Biochemist: The site on endoribonuclease YbeY from Campylobacter fetus subsp. fetus mixes acidic side chains with exposed hydrophobic ones. How does a minibinder cover the greasy parts while giving the charges partners to replace water?

The target sequence is: MIICNDSYPSVLDKIADMLTKAEVELVFVSNEEMREINRDKRGMDKTTDVLSFPLTYVPHFPIGSIVINTDLASSKALELGHSTDDEIALLFTHGLLHILGFDHENDDGEMRRKEISIMEHMGLPKSLIVRNGC

The starting binder is: SEFEKYLDVTPRKSDGTPELFVTISEIPLKLLIEALEELVKEGRKNGIKYIRILADSYKIAKEVVKFLEKNGLKFYETLNTVWIELQ

Computed backbone of the complex, before any changes:
Amino acid sequence: MIICNDSYPSVLDKIADMLTKAEVELVFVSNEEMREINRDKRGMDKTTDVLSFPLTYVPHFPIGSIVINTDLASSKALELGHSTDDEIALLFTHGLLHILGFDHENDDGEMRRKEISIMEHMGLPKSLIVRNGC
Amino acid sequence: SEFEKYLDVTPRKSDGTPELFVTISEIPLKLLIEALEELVKEGRKNGIKYIRILADSYKIAKEVVKFLEKNGLKFYETLNTVWIELQ
């Protein structure tokens, strides 16, 4: 279940239900808000497209937070010719897999394959999967 | 009271546990402190176990945490969600 103060694409509920029974917090932020969060939480005074924060288990409390930069999501969606909501679905999936313990740096491509599988299962655009530099 | 227009307070039960679900909009700091004091007071009076706060922004969530630390209250946090555990 997603805890979010804003409206969000309904496909995110389907993605979350595939992966966990737990609650996850979803936060949409501006470019400047992301920079502040990244500075405060990671010591990095720069923006990024998504951050995820896994938490130690507390019963009935969210297992983590996924923070999505909607300014960058909109820009990337326009660049690649799909909707901002489609880009948000990819960023959410990426963040949730990290919260669940996937690590694309050390996993021999397992996280990437999982992302692709989820995007295809949900019928989302191929532009989320086939990107320049991938 | 003046802070009430910035809050949405909903009594809940989660698996039989009484809690308050609270959203907090952009609010002046003085009013935020007053609201938090009243929420804790009323929560204790009404046997509430958790006050579950969803802050409208990271800046508000930081001020909520600062208040809770200063007052020695037990809580759990994500980025914008704070759960106050009442005794």

Structural biologist: All structures and outcomes here are computed predictions, not assay measurements. At the start, binder residues 78 to 81 lie against the target strand carrying E25 and V27. Binder Y58 and K62 face the target helix bearing E36 and D40, while binder Y76 and W83 meet the target loop around F61. Each round is compared with the best design so far, the reference.

Biochemist: How does T17D in the binder look for binding?

Structural biologist: Promising: predicted binding improves, and D17 enters the reference. Neither threonine nor aspartate at this strand position touches the target steadily, so the effect may be indirect. Binder D15 now rests against target H60, and binder R52 trades its salt bridge with target E23 for a hydrogen bond to the H60 backbone. Binder W83 loses contact with that histidine.

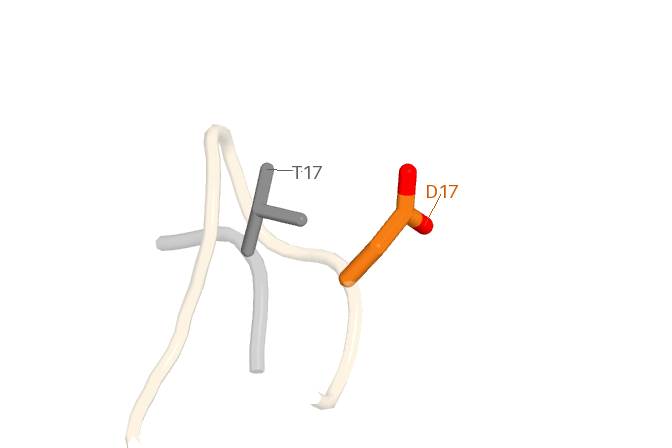
Binder mutation T17D, with the old side chain gray and the new one orange; target residues, blue in close-ups, are too distant to be drawn here. Each close-up shows one of several predicted models, with close polar atoms joined by dashes; the discussion ignores those that don't recur across predictions.

Biochemist: How is the thermodynamic favourability of binding affected by D56A?

Structural biologist: It is essentially unaffected in the prediction, so D56 stays. Either residue in this binder loop only grazes target N5, which suggests that the carboxylate contributes little.

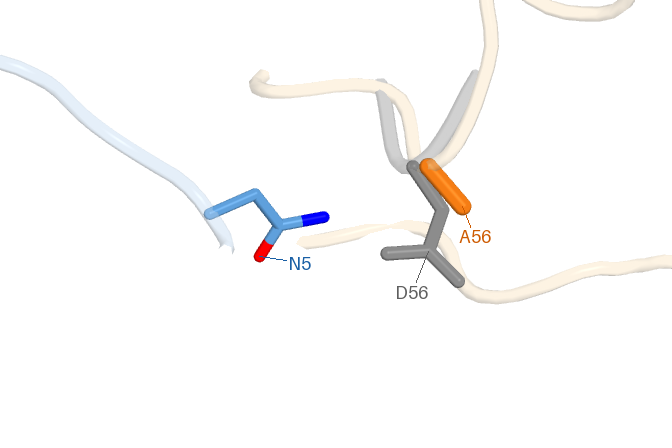
Binder mutation D56A beside target N5.

Biochemist: True or false: T78S strengthens binding to the target.

Structural biologist: False; predicted binding is about the same, and the reference keeps T78. This loop threonine hydrogen-bonds to target E25 and lies against target L55, F61 and P62. Serine keeps the E25 and F61 contacts, loses the others and adds a hydrogen bond to target S65. The new bond may offset the missing methyl group.

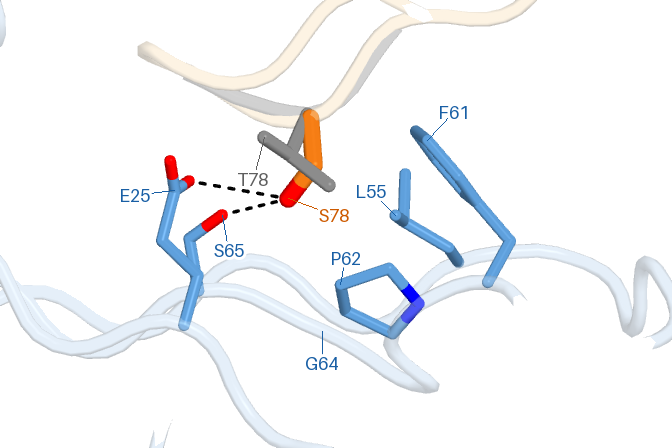
Binder mutation T78S with target E25, L55, F61, P62 and S65.

Biochemist: Is binding preserved, improved or reduced following R52H, L54R and D56V together?

Structural biologist: Reduced, by prediction, and none is kept. On the binder strand, H52 lacks arginine's hydrogen bond to the target H60 backbone. R54 retains leucine's contacts with target I3 and N5 and adds hydrogen bonds to N5 and the C4 backbone, while binder V56 still only brushes N5. Elsewhere, binder D15 hydrogen-bonds to target H60, and target K41 exchanges contact with binder Y58 for a salt bridge with binder E77. New polar contacts may not repay the cost of shedding water, but no single mutation can be blamed.

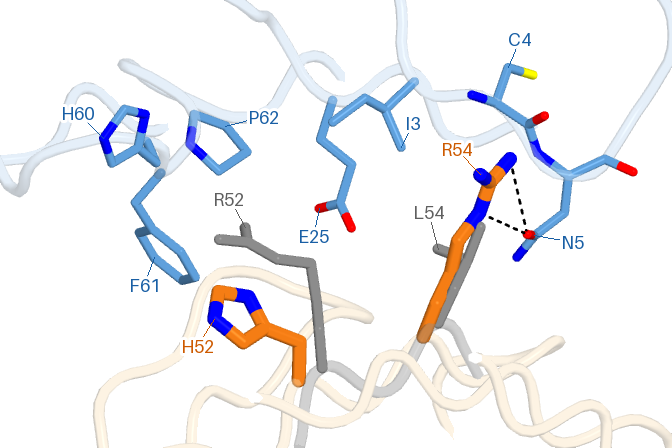
Binder mutations L54R and R52H with target I3, C4, N5 and H60.

Biochemist: How does D15L look for binding?

Structural biologist: Unremarkable, with predicted binding unchanged, so D15 remains. Leucine leans on target H60 from this binder loop just as aspartate does, and the added hydrophobicity brings no evident benefit.

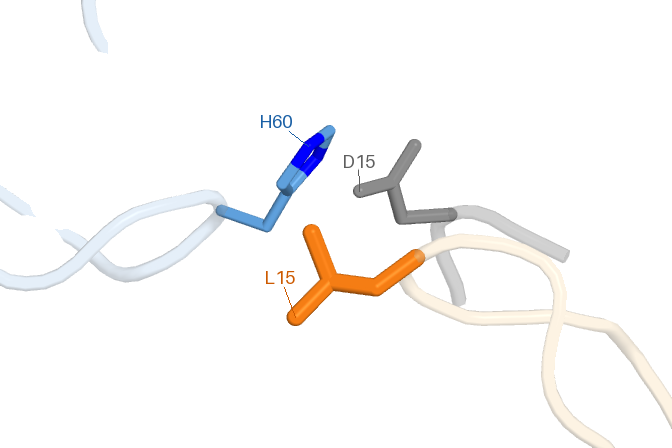
Binder mutation D15L beside target H60.

Biochemist: What happens to the favourability of binding with Y58L, K62H and T81S?

Structural biologist: It is predicted to go down, and the reference stands. On the binder helix, Y58 spreads across target E36, I37, D40 and K41 and hydrogen-bonds to D40, whereas leucine reaches only I37. Binder K62 forms salt bridges with target E36 and D40, but the shorter, mostly neutral histidine finds no lasting partner. On the binder strand, S81 keeps the backbone hydrogen bond to target E25 but loses threonine's side-chain bond and its contact with target F61. Binder L79 also changes partners. Poorer pairing with the acidic helix is a plausible cause, though this round cannot isolate it.

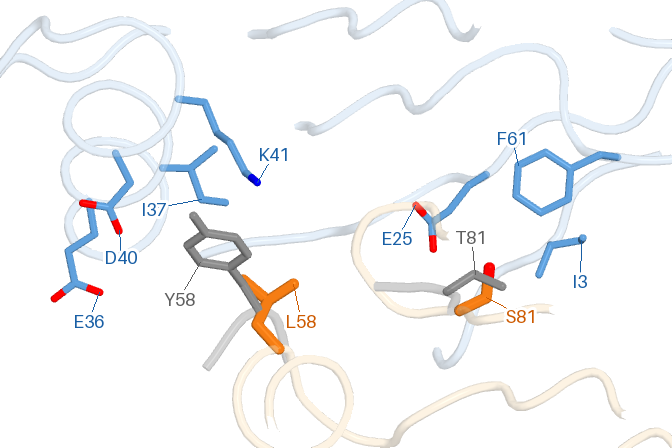
Binder mutations Y58L and T81S with target E25, E36, I37, D40, K41 and F61.

Biochemist: True or false: W83F strengthens binding.

Structural biologist: False; predicted binding gets far weaker, so W83 stays. From its binder strand, tryptophan spans target V58 and F61, while phenylalanine reaches only F61. Binder D15 gains a hydrogen bond to target H60. Reduced coverage of the target loop may matter in this reference, but the contacts do not fully explain so large a drop.

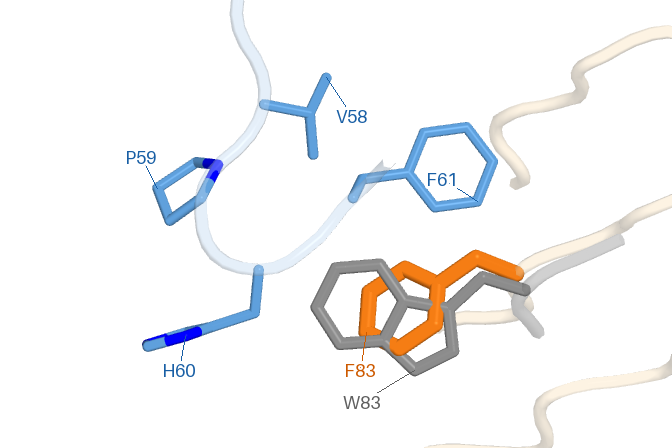
Binder mutation W83F with target V58, P59, H60 and F61.

Biochemist: Is binding preserved, improved or reduced following R52P, D56L and L79Y?

Structural biologist: Greatly reduced in the prediction, and all are dropped. In the reference, binder R52 bonds to the target H60 backbone and binder D56 skims target N5. Binder loop residue L79 nestles against target V27, I37 and V67, with backbone hydrogen bonds to E25 and S65. The variant cannot be placed reliably on the target, so its contacts are unknown. Proline could disrupt the strand, or tyrosine could crowd the hydrophobic patch, but both are conjecture.

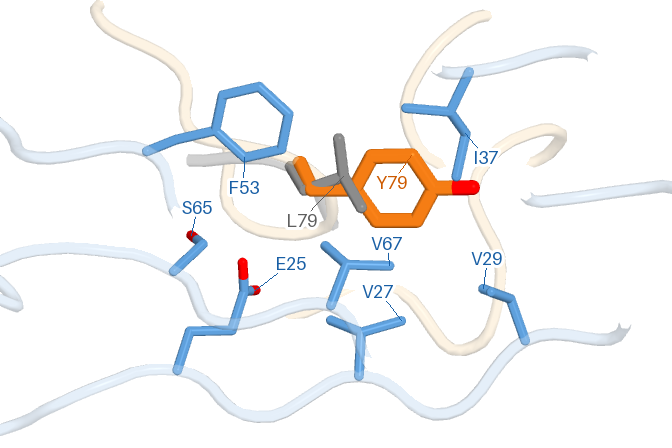
Binder mutation L79Y with target E25, V27, I37, F53, S65 and V67.

Biochemist: And how does D15Q look?

Structural biologist: Unremarkable: computed binding is about level, and the reference is unchanged. Glutamine touches target H60, as aspartate and leucine do, so this loop position seems fairly indifferent to charge and polarity.

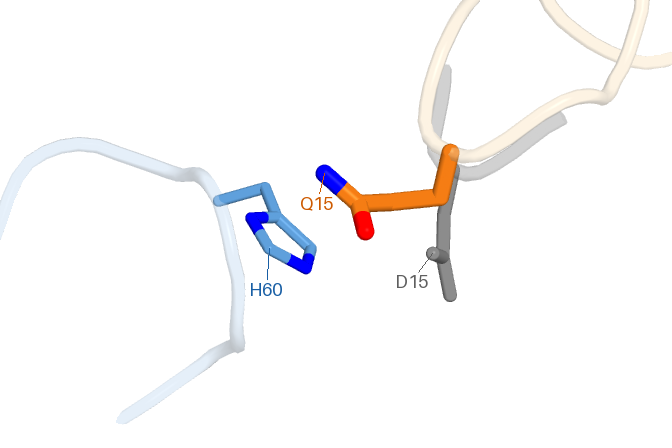
Binder mutation D15Q beside target H60.

Biochemist: How does L79I affect the thermodynamic favourability of binding?

Structural biologist: It goes up in the prediction, and I79 is carried forward. Isoleucine keeps the backbone hydrogen bond to target E25 and the contacts with V27, I37 and V67. It loses the backbone bond to target S65 but now fits against that residue, K41 and F53. Binder T78 also settles against target E25. Since these side chains are isomers, the gain probably comes from shape, with branching nearer the backbone suiting this patch.

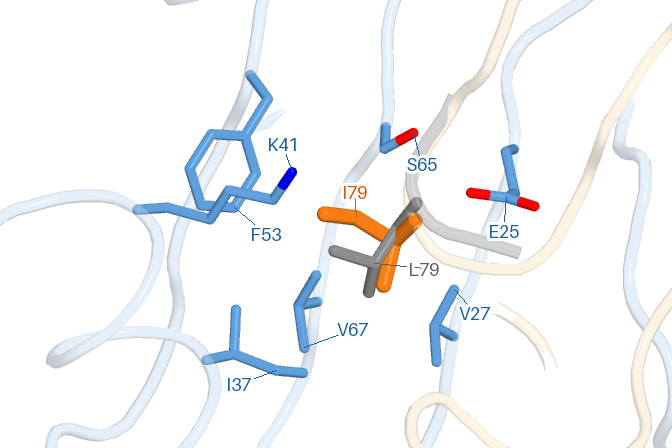
Binder mutation L79I with target E25, V27, I37, K41, F53, S65 and V67.

Biochemist: True or false: T81W strengthens binding.

Structural biologist: False; modelled binding gets weaker, and T81 stays. Threonine hydrogen-bonds to target E25 through both backbone and side chain, while tryptophan only lies against target I3. Binder D15 and R52 lose their contacts with target H60, although binder W83 gains contact there. I infer that the bulky ring fits poorly and shifts its neighbours.

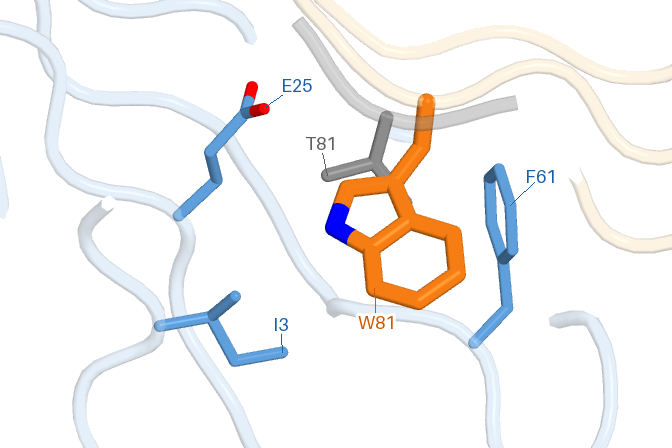
Binder mutation T81W with target I3, E25 and F61.

Biochemist: Following S14V, is binding preserved, improved or reduced?

Structural biologist: Improved, as predicted binding goes, and V14 joins the reference. Serine on this binder strand has no stable target partner, whereas valine sits against target H60. A small nonpolar side chain probably offers the histidine ring a better surface.

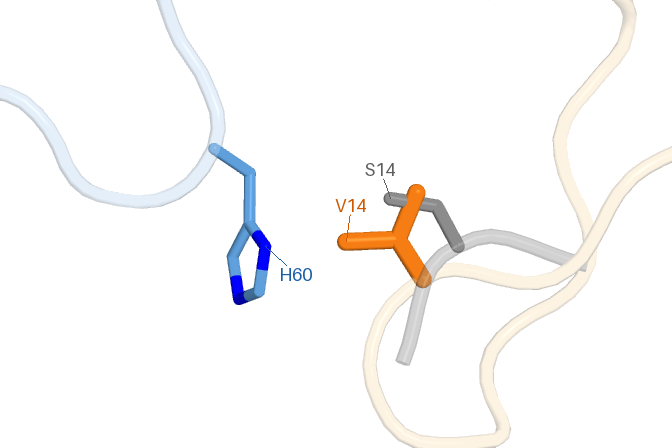
Binder mutation S14V beside target H60.

Biochemist: How do E19I, T78S and W83L look together?

Structural biologist: Promising: predicted binding improves, and all are carried forward. Binder strand residue E19 has no steady target contact, but isoleucine reaches target H60. Binder D17 and Y50 also close around that histidine, D17 with a hydrogen bond, as binder D15 lets go. Binder S78 keeps its bond to target E25 and its contact with F61, but loses L55 and P62. Binder L83 retains target F61 while giving up V58 and H60.

Biochemist: How does that square with W83F?

Structural biologist: Both replacements lose target V58, so that contact is not indispensable. The new cluster around target H60 may compensate, or leucine may fit better than phenylalanine. T78S alone is neutral in an earlier reference, but nothing separates the other mutations.

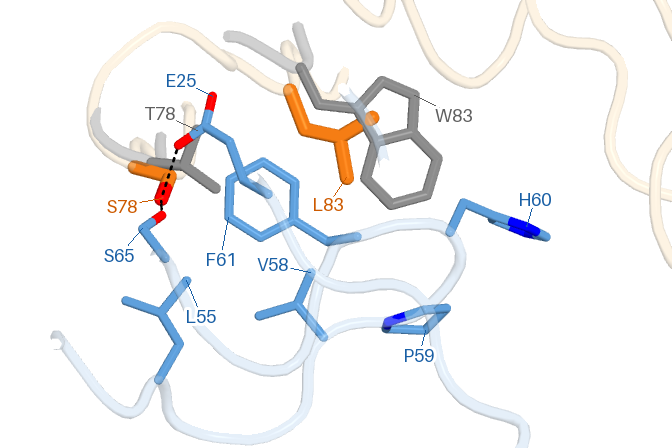
Binder mutations T78S and W83L with target E25, L55, V58, H60 and F61.

Biochemist: How is the favourability of binding affected by L20A, L29E and T81I?

Structural biologist: It is computed to be about the same, so none is adopted. Binder positions 20, on a strand, and 29, on a helix, make no steady target contact before or after. Binder I81 gives up threonine's hydrogen bonds to target E25, keeps F61, and adds packing against I3, E25 and P62. Binder I79 loses target K41, and binder N80 loses target V27. Packing may substitute for hydrogen bonding at position 81, which fits bulk being the trouble with tryptophan.

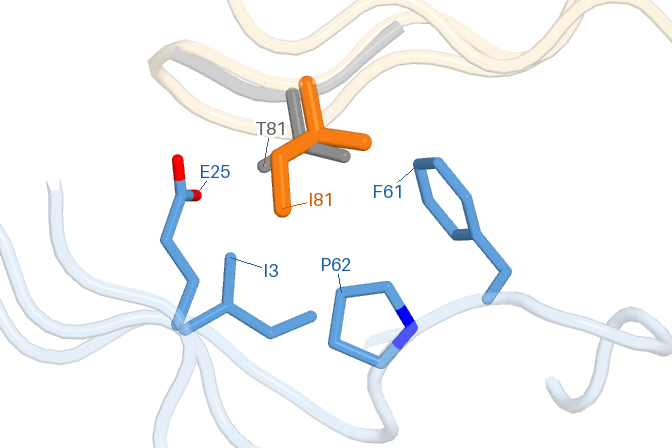
Binder mutation T81I with target I3, E25, F61 and P62.

Biochemist: True or false: A55I, I79L and V82W together strengthen binding.

Structural biologist: False; binding is expected to weaken, and the reference holds. On the binder strands, I55 keeps alanine's backbone hydrogen bond to target N5, and W82, like valine, hardly meets target F61. Binder L79 keeps target E25, V27 and F53 and gains S65, but loses I37, K41 and V67. Binder Y58 and K62 also lose part of their hold on the acidic helix. This agrees with the earlier preference for isoleucine, though the other mutations may contribute.

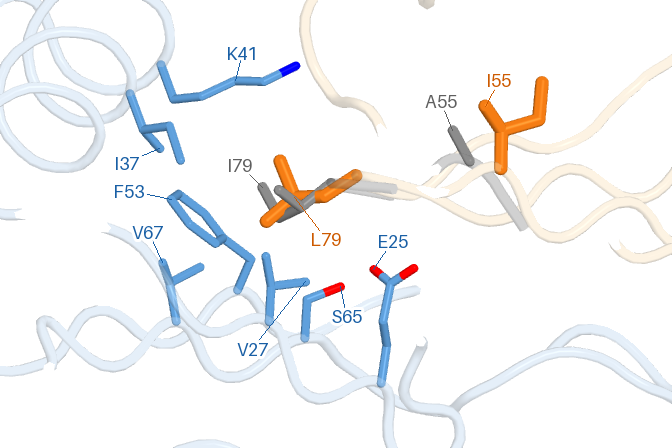
Binder mutations I79L and A55I with target V27, I37, K41, F53, S65 and V67.

Biochemist: Is binding preserved, improved or reduced following I19Q?

Structural biologist: Reduced in the prediction, so I19 stays. Glutamine only grazes target H60, and binder D17 and Y50 lose the histidine too, while binder D15 returns to it. This single mutation suggests that a hydrophobic side chain at position 19 helps organise the cluster.

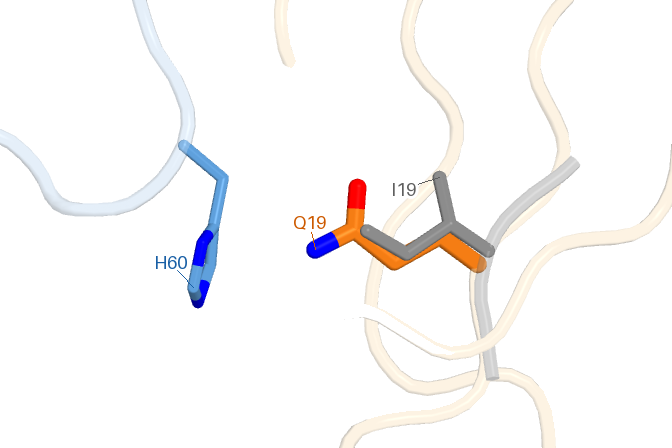
Binder mutation I19Q beside target H60.

Biochemist: Which design ranks best overall?

Structural biologist: The one carrying S14V, T17D, E19I, T78S, L79I and W83L. Its predicted binding is far better than that of the start, and its interface is modelled with confidence.

Its sequence is: SEFEKYLDVTPRKVDGDPILFVTISEIPLKLLIEALEELVKEGRKNGIKYIRILADSYKIAKEVVKFLEKNGLKFYESINTVLIELQ

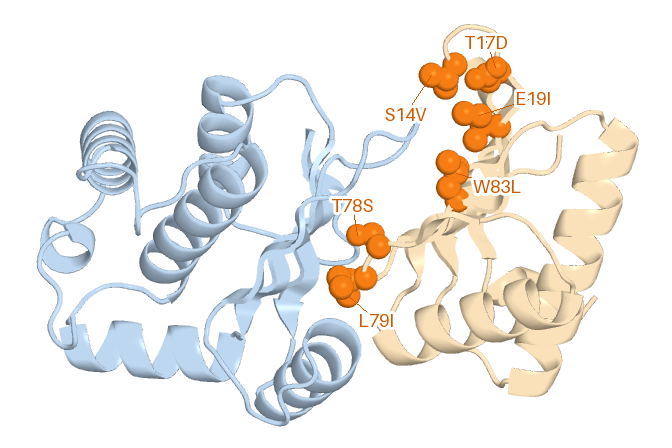
The whole final complex, with the target pale blue, the binder pale orange and the side chains that differ from the start as orange spheres.

Biochemist: What does this target want from a binder?

Structural biologist: The predictions favor binder residues 78 to 81 hydrogen-bonding to target E25, with serine or threonine at 78 and isoleucine at 79 against the target's V27, I37, F53 and V67 patch. Binder position 81 suits threonine and appears to tolerate isoleucine. Around target H60, they favor branched hydrophobic side chains at binder positions 14 and 19, alongside aspartate at 17. The best design also keeps binder Y58 and K62 against the acidic helix, R52 reaching target E23 and the H60 backbone, and binder Y76 and L83 over target F61.

Binder positions 15 and 56 tolerate the single substitutions tried. The predictions disfavor tryptophan at 81, glutamine at 19 and, in the setting tried, phenylalanine at 83. Replacing binder R52, Y58 or K62, or putting tyrosine at 79, also looks risky, though that evidence comes only from combined mutations.